The surface this nanobody covers on histidine--tRNA ligase is a largely hydrophobic patch of helices, flanked by loops that offer charged side chains and exposed backbone.

Target sequence: MARPKFTAVRGVKDILPEESPNWQGAERLAREIFARYGYGEIRVPVFERTELFARGIGEETDIVSKEMYTFKDKGGDSITLRPEATASICRAYVQNGLYNRPGVSKLFCIAPCSATSVPRRAA

Starting nanobody: QVQLQESGGGLVQAGGSLRLSCAASGSISSINFRTWYRQAPGKQREWVATMFNEKYIDYASSVEGRFTLSRDNAKNTVYLQMNSLKPEDTAVYYCNLFQGLIAYWGQGTQVTVSS

Predicted complex (target, then binder):
């Protein structure tokens, strides 16, 4: 059977119409549970400054570094397709002054991450 | 399941220095983000500094060059070294730990800078 030359990039795949309802159902359930426990949904950009994902002293995670997709923007800044959402959410929390909003202490995000072809579960 | 304990606050004259500590205990992830905030009477809480990792530490412009955030991972403790203190730095300082998409807060420590 002939196969097309253009396929999805290794490690990512399509979610087809017969699969989408299962994902939609899981997402609805997740949102209900998070809302019941006081979590707010946040959505963050897929790209961040690369430095956000560098690891410090102590436990370094080479897994994150080896799975990063990093490139330069037009201004020469290094940007990275987020391999996980937690650093992005922390950046957004600080940047948008969420620390000044009552009741915004628990956040979740339903988003794809570059480190795997499956969705990452938020905390 | 995370508990934060601030210490090191006090009264100091303008131009002086203080070092605040924030010790974290409980279930601490190896990936966590440590932040200091402060709140002066009658004002909203103000961001001071965040350590996203050892290579990316960000400071509010009002404290950059005077305050230094550092970390002792063996003790799960972050330090805020505050130099060249000004009366405008007077506030309750709160440490914050962000992990697992939850922001945890300490109780705060008072810093008072007299002129």
């Amino acid at each position: 059977m002939a196969r097309p030359k253009f396929t999805a990039v290794r490690g990512v795949k399509d979610i087809l119409p017969e699969e989408s309802p299962n994902w939609q159902g899981a997402e609805r359930l997740a949102r209900e549970i998070f809302a019941r426990y006081g979590y707010g949904e946040i959505r963050v950009p897929v790209f961040e400054r690369t430095e956000l994902f560098a690891r410090g002293i102590g436990e370094e995670t080479d897994i994150v570094s080896k799975e990063m997709y990093t490139f330069k923007d037009k201004g020469g800044d290094s940007i990275t397709l987020r391999p996980e959402a937690t650093a992005s959410i922390c950046r957004a929390y600080v940047q948008n002054g969420l620390y000044n909003r009552p009741g915004v202490s628990k956040l979740f995000c339903i988003a794809p991450c570059s480190a795997t072809s499956v969705p990452r579960r938020a905390a | 399941q995370v508990q934060l304990q601030e210490s090191g606050g006090g009264l100091v004259q303008a131009g002086g220095s203080l070092r605040l500590s924030c010790a974290a205990s409980g279930s601490i992830s190896s990936i966590n983000f440590r932040t200091w905030y402060r709140q002066a009477p009658g004002k909203q809480r103000e961001w001071v500094a965040t350590m996203f990792n050892e290579k990316y530490i960000d400071y509010a412009s009002s404290v950059e060059g005077r305050f230094t955030l550092s970390r002792d991972n063996a003790k799960n403790t972050v330090y805020l070294q505050m130099n060249s203190l000004k009366p405008e730095d007077t506030a309750v300082y709160y440490c914050n730990l962000f992990q697992g998409l939850i922001a945890y807060w300490g109780q705060g420590t008072q810093v008072t800078v007299s002129s």

All structures and effects on binding described here come from computation, and none has been measured. Residues are numbered sequentially along each chain, not by an antibody scheme. Each variant edits the template, meaning the best nanobody so far.

## I31Y and F52Y

What do I31Y in CDR1 and F52Y in CDR2 do together? Predicted affinity increases, and this variant becomes the template. I31 only grazes target R55, whereas tyrosine reaches target E84, packing against it and forming a hydrogen bond. The ring at 52 stays on target L52, C90 and R91. The new polar contact may explain the gain, but neither edit is tested alone.

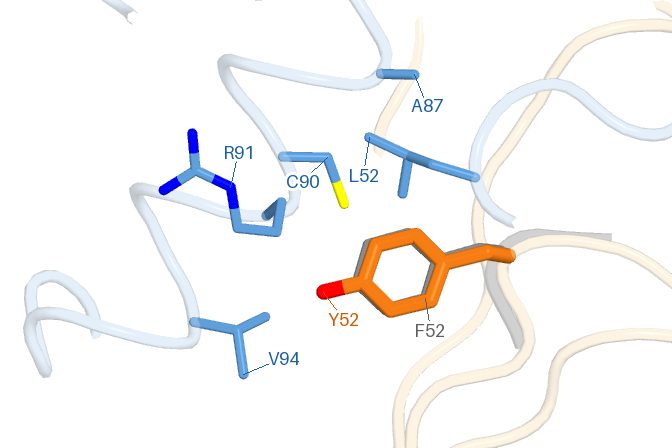
F52Y beside target L52, C90 and R91, with the old side chain gray, the new one orange and target residues blue. Each close-up shows one of several predicted models, with close polar atoms joined by dashes; some don't hold up in repeat predictions, and the text doesn't count them.

## Y31A, L101D and I102Y

How does Y31A fare with the CDR3 edits L101D and I102Y? Predicted affinity is about the same, so the template stays. Alanine gives up target E84, but D101 hydrogen-bonds to target T86 and pairs with the backbone of target L107, while Y102 rests on target K106. Losses and gains may cancel.

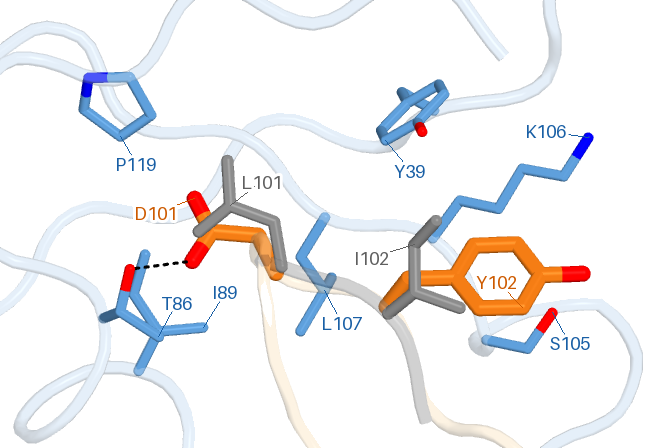
L101D and I102Y near target T86, I89, K106 and L107.

## F98L

What happens with F98L in CDR3? It is predicted to weaken binding. Phenylalanine spans T86, I89 and C90 on a target helix, and the shorter leucine keeps only C90, which suggests that reach matters here.

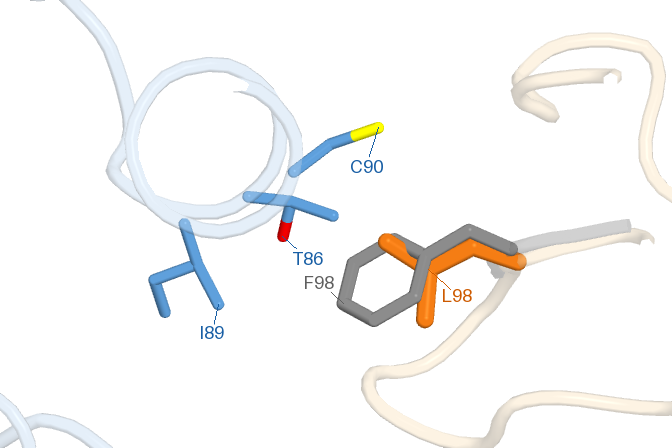
F98L beside target T86, I89 and C90.

## A103V

And A103V, further along CDR3? Predicted affinity is higher, and the edit joins the template. Alanine only brushes target Y93 and S105, while valine packs against both and makes a backbone hydrogen bond with S105. Its branched side chain probably fills space and favors the extended shape that backbone pairing needs.

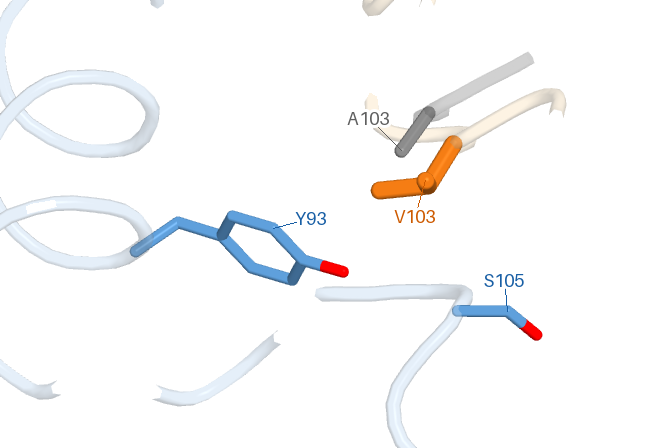
A103V beside target Y93 and S105.

## F98A

What follows from F98A? Predicted affinity decreases sharply. The variant cannot be placed reliably on the target, so its contacts are unknown. Removing the ring presumably leaves target T86, I89 and C90 poorly covered.

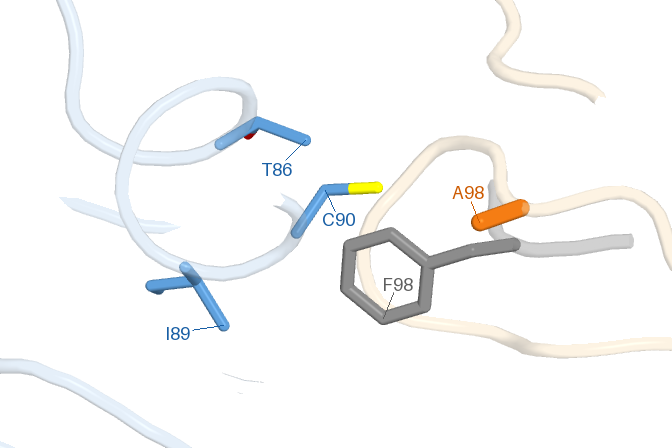
F98A with target T86, I89 and C90.

## Y52L and F98L

What if Y52L accompanies F98L? Predicted affinity is far lower. Leucine at 98 again holds only target C90, and leucine at 52 keeps target L52 but loses C90 and R91. F98L alone costs less on the earlier template, so losing the second ring probably adds to the damage.

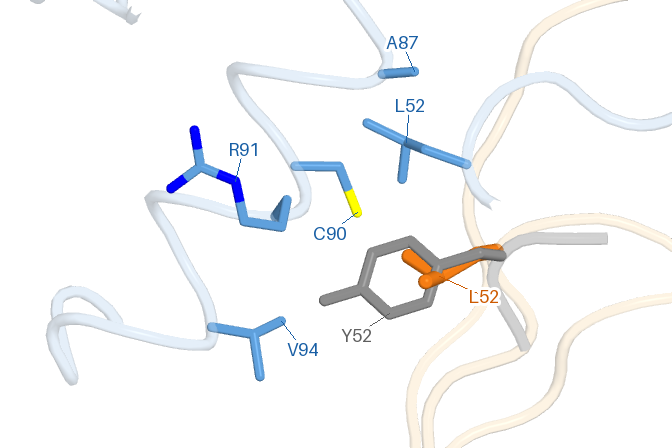
Y52L near target L52, C90 and R91.

## I102V

How does the design respond to I102V? Predicted affinity hardly moves, and the edit is not kept. Valine settles against target Y39 and K106, which isoleucine only skims, and binder K55 picks up target I57. Either branched hydrophobic residue appears to serve.

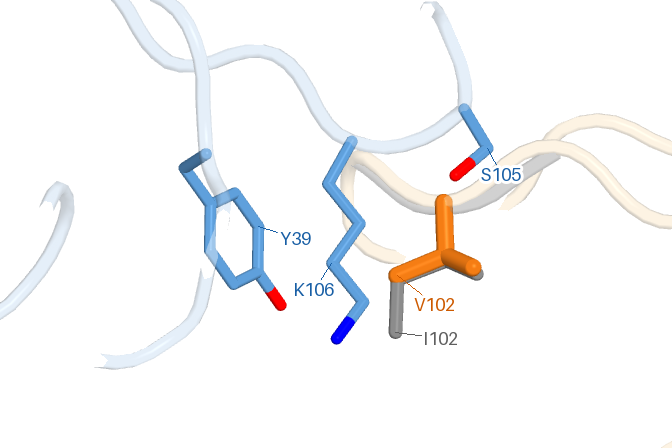
I102V beside target Y39, S105 and K106.

## K55Y

What does K55Y do in CDR2? It leaves predicted affinity essentially unchanged, and the template keeps lysine. Tyrosine lies along target R55 and G56 as lysine does, but loses target A54. The positive charge seems dispensable against this loop.

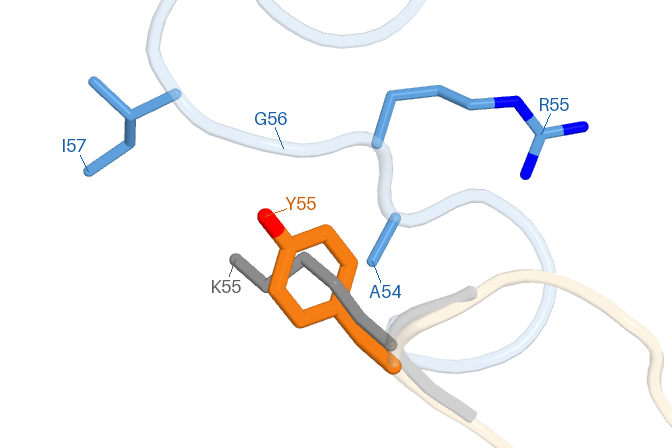
K55Y near target A54, R55 and G56.

## Y56P

What about Y56P next door? Predicted affinity is similar, so the template stands. Tyrosine contacts target E51, and proline adds target L52 and A54. However, binder N53 loses its hydrogen bonds to the backbone of those same residues, so the extra packing may merely offset that loss.

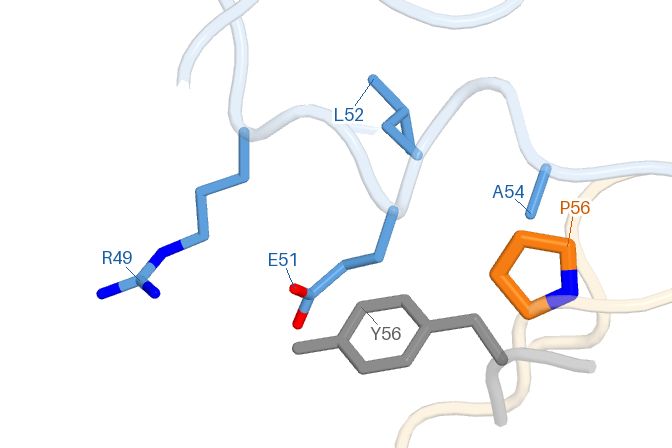
Y56P beside target E51, L52 and A54.

## Y31L and F33A

How do Y31L and F33A, both in CDR1, turn out? Together they are predicted to weaken binding. Leucine finds no lasting partner where tyrosine meets target R55 and E84. F33 covers target T86, A87 and C90, but alanine reaches only C90. Either loss could be responsible.

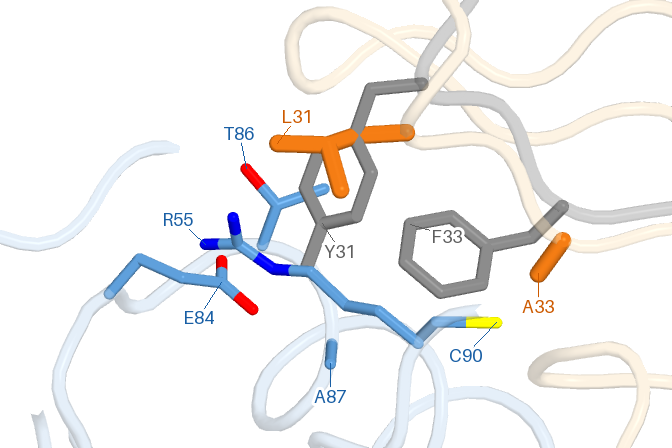
Y31L and F33A with target R55, E84, T86, A87 and C90.

## N53Q, Y56D and L101Q

What comes of combining N53Q, Y56D and L101Q? Predicted affinity decreases. N53 hydrogen-bonds to the backbone of target E51, L52 and A54, and glutamine, with the same amide on a longer arm, does not. D56 loses packing and brings a negative charge near target E51. Q101 keeps the backbone bond to target L107, so the CDR2 edits are the likelier cause.

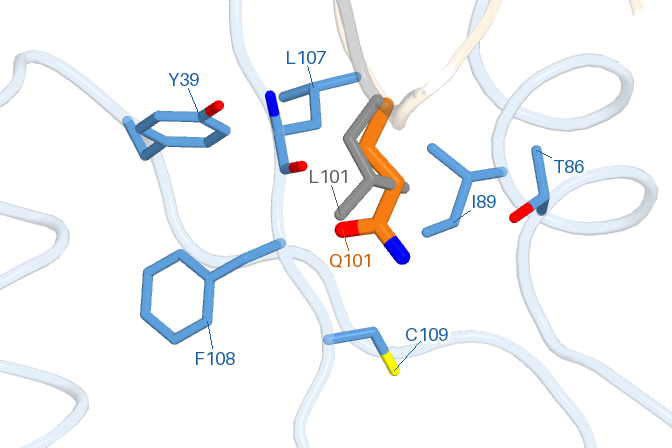
L101Q near target I89, L107 and F108.

## K55L, F98I and L101I

Where do K55L, F98I and L101I lead? Predicted affinity is lower. L55 retains only target A54, and I98 trades target T86 and I89 for Y93. I101 touches target F34, Y39 and F108 but loses the backbone bond to target L107. The new hydrophobic contacts apparently fail to repay these losses.

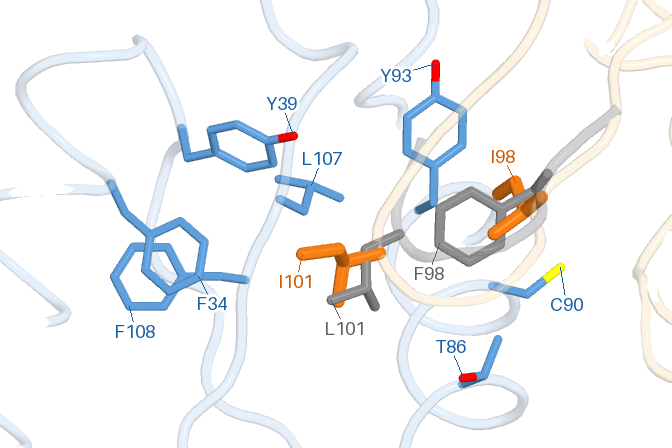
L101I and F98I among target F34, Y39, C90, Y93 and F108.

## F33L, Y52L and I102F

What is the effect of F33L, Y52L and I102F? The set is predicted to weaken binding greatly. L33 keeps its partners, but leucine at 52 again loses target C90 and R91. F102 makes little contact, and the CDR3 backbone bonds to target S105 and L107 disappear, perhaps because the bulky ring shifts the loop in this combination.

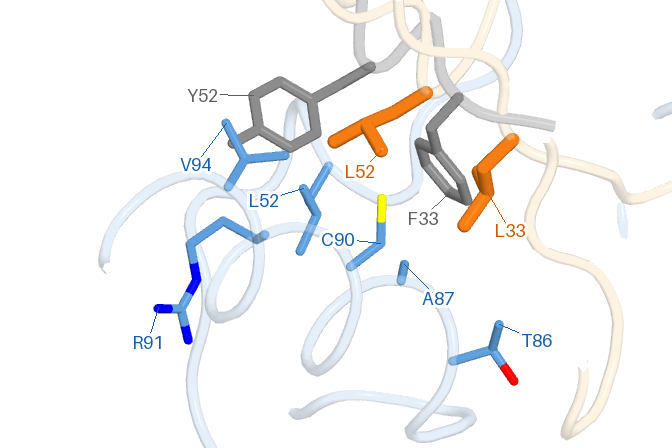
F33L and Y52L near target L52, T86, A87, C90 and R91.

## Y31F, N53I and E54Q

How about Y31F with N53I and E54Q? Predicted affinity decreases. Without a hydroxyl, F31 touches target E84 but cannot hydrogen-bond to it. Isoleucine likewise cannot replace the bonds from N53 to the target backbone, and Q54 loses already faint contacts. The missing hydrogen bonds are a plausible cause.

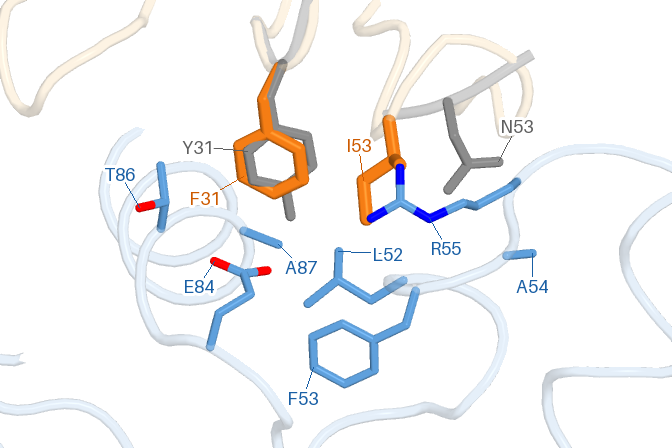
N53I and Y31F near target L52, A54, E84 and T86, with the old binder laid onto the new pose.

## F98M, L101G and I102V

What happens when CDR3 takes F98M, L101G and I102V? Predicted affinity increases, and all three enter the template. Methionine gives up target T86 but keeps I89 and C90 and adds Y93. Glycine loses target F108 yet preserves the backbone bond to target L107, and V102 lies against target Y39 and K106. Since I102V alone is neutral, the gain probably involves one or both of the other edits.

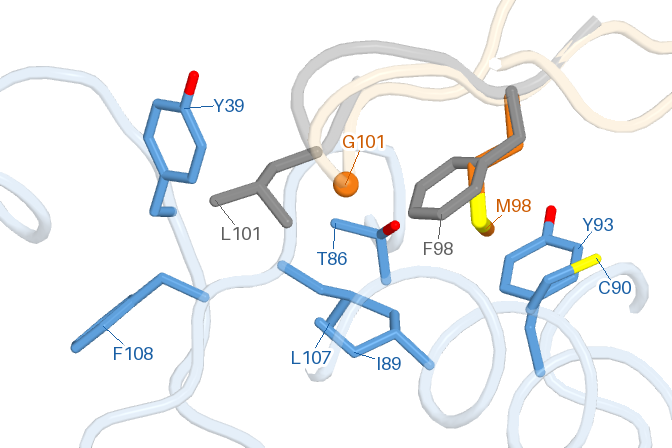
L101G and F98M beside target I89, C90, Y93 and L107.

## T50M, Y56R and G100Y

What do T50M and Y56R in CDR2 bring alongside G100Y in CDR3? They are predicted to weaken binding. M50 presses on target C90 and V94, while binder Y52 loses C90, possibly through crowding. R56 gives up most of the packing on target E51 and L52, and Y100 adds bulk with little contact.

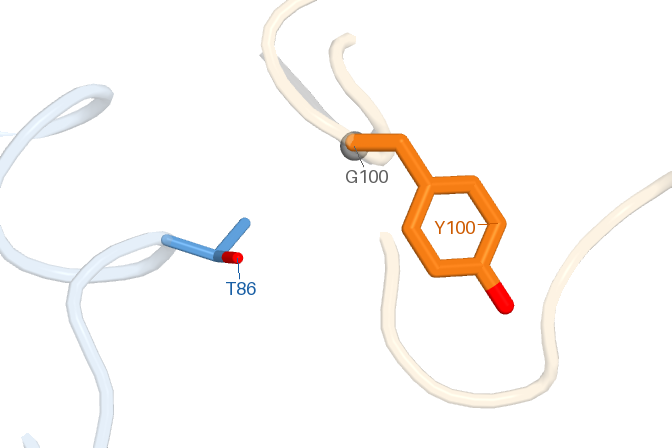
G100Y beside target T86.

## Y31T

How does Y31T compare? Predicted affinity is about level, and tyrosine stays. Threonine keeps a hydrogen bond to target R55 but loses target E84. A small polar residue seems sufficient, so the E84 bond looks optional in this template.

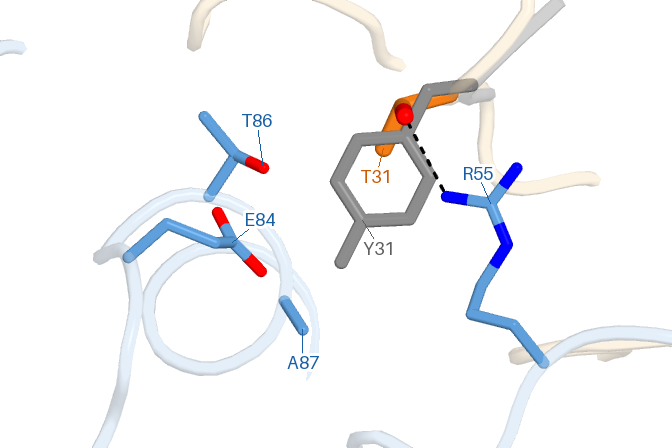
Y31T near target R55 and E84.

## Y31I and F33V

And Y31I paired with F33V? Predicted affinity is lower. Isoleucine touches target T86 in place of the hydrogen bonds to target R55 and E84. V33 holds only target C90, losing T86 and A87. Binder Y52 picks up target A87, but apparently does not make up the difference.

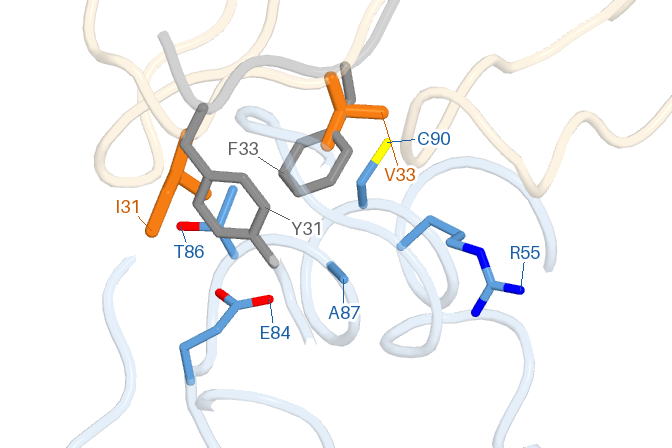
Y31I and F33V with target R55, E84, T86, A87 and C90.

## Y52Q

What does Y52Q do by itself? Predicted affinity decreases. Glutamine hydrogen-bonds to the backbone of target L52 but loses the ring's packing on target L52, C90 and R91. Binder N53 also loses its bonds to target E51 and L52, so the ring may both cover the helices and position its neighbor.

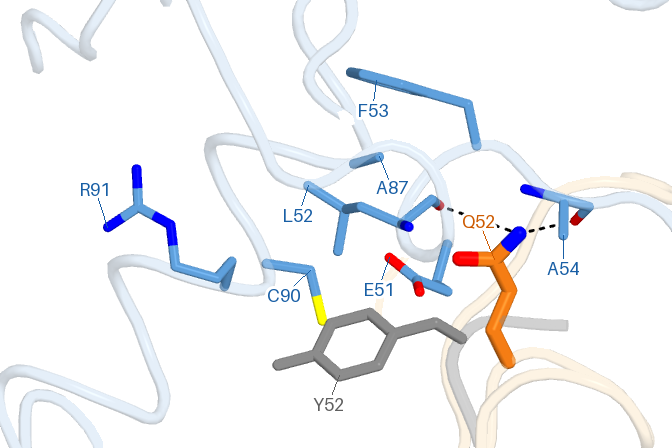
Y52Q beside target E51, L52, C90 and R91.

## The design and its lessons

The best design carries I31Y, F52Y, F98M, L101G, I102V and A103V. Its predicted affinity is far higher than that of the starting nanobody, and its interface is modelled with moderate confidence.

Final sequence: QVQLQESGGGLVQAGGSLRLSCAASGSISSYNFRTWYRQAPGKQREWVATMYNEKYIDYASSVEGRFTLSRDNAKNTVYLQMNSLKPEDTAVYYCNLMQGGVVYWGQGTQVTVSS

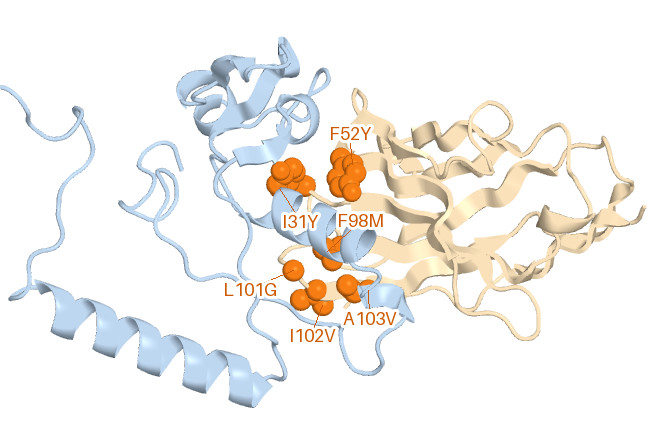
The final complex, with the target pale blue, the binder pale orange and side chains that differ from the start as orange spheres.

The predictions favor broad hydrophobic cover around target C90. On the binder, that means an aromatic ring at 52, probably a large side chain at 33, and phenylalanine or methionine at 98, both of which reach target I89. Framework residues Y37, R45, W47 and W105 gather around target Y99, though no edit tests them.

At the edges, the predictions favor hydrogen bonds to the target backbone, both from binder N53 and from a CDR3 that pairs with target S105 and L107, helped by valine at 103. Binder position 31 does well with a hydroxyl, while 55, 56 and 102 tolerate some variety. The changes to avoid are leucine or alanine at 98, loss of the ring at 52, and combinations that shrink 33, replace N53 or break the CDR3 backbone pairing.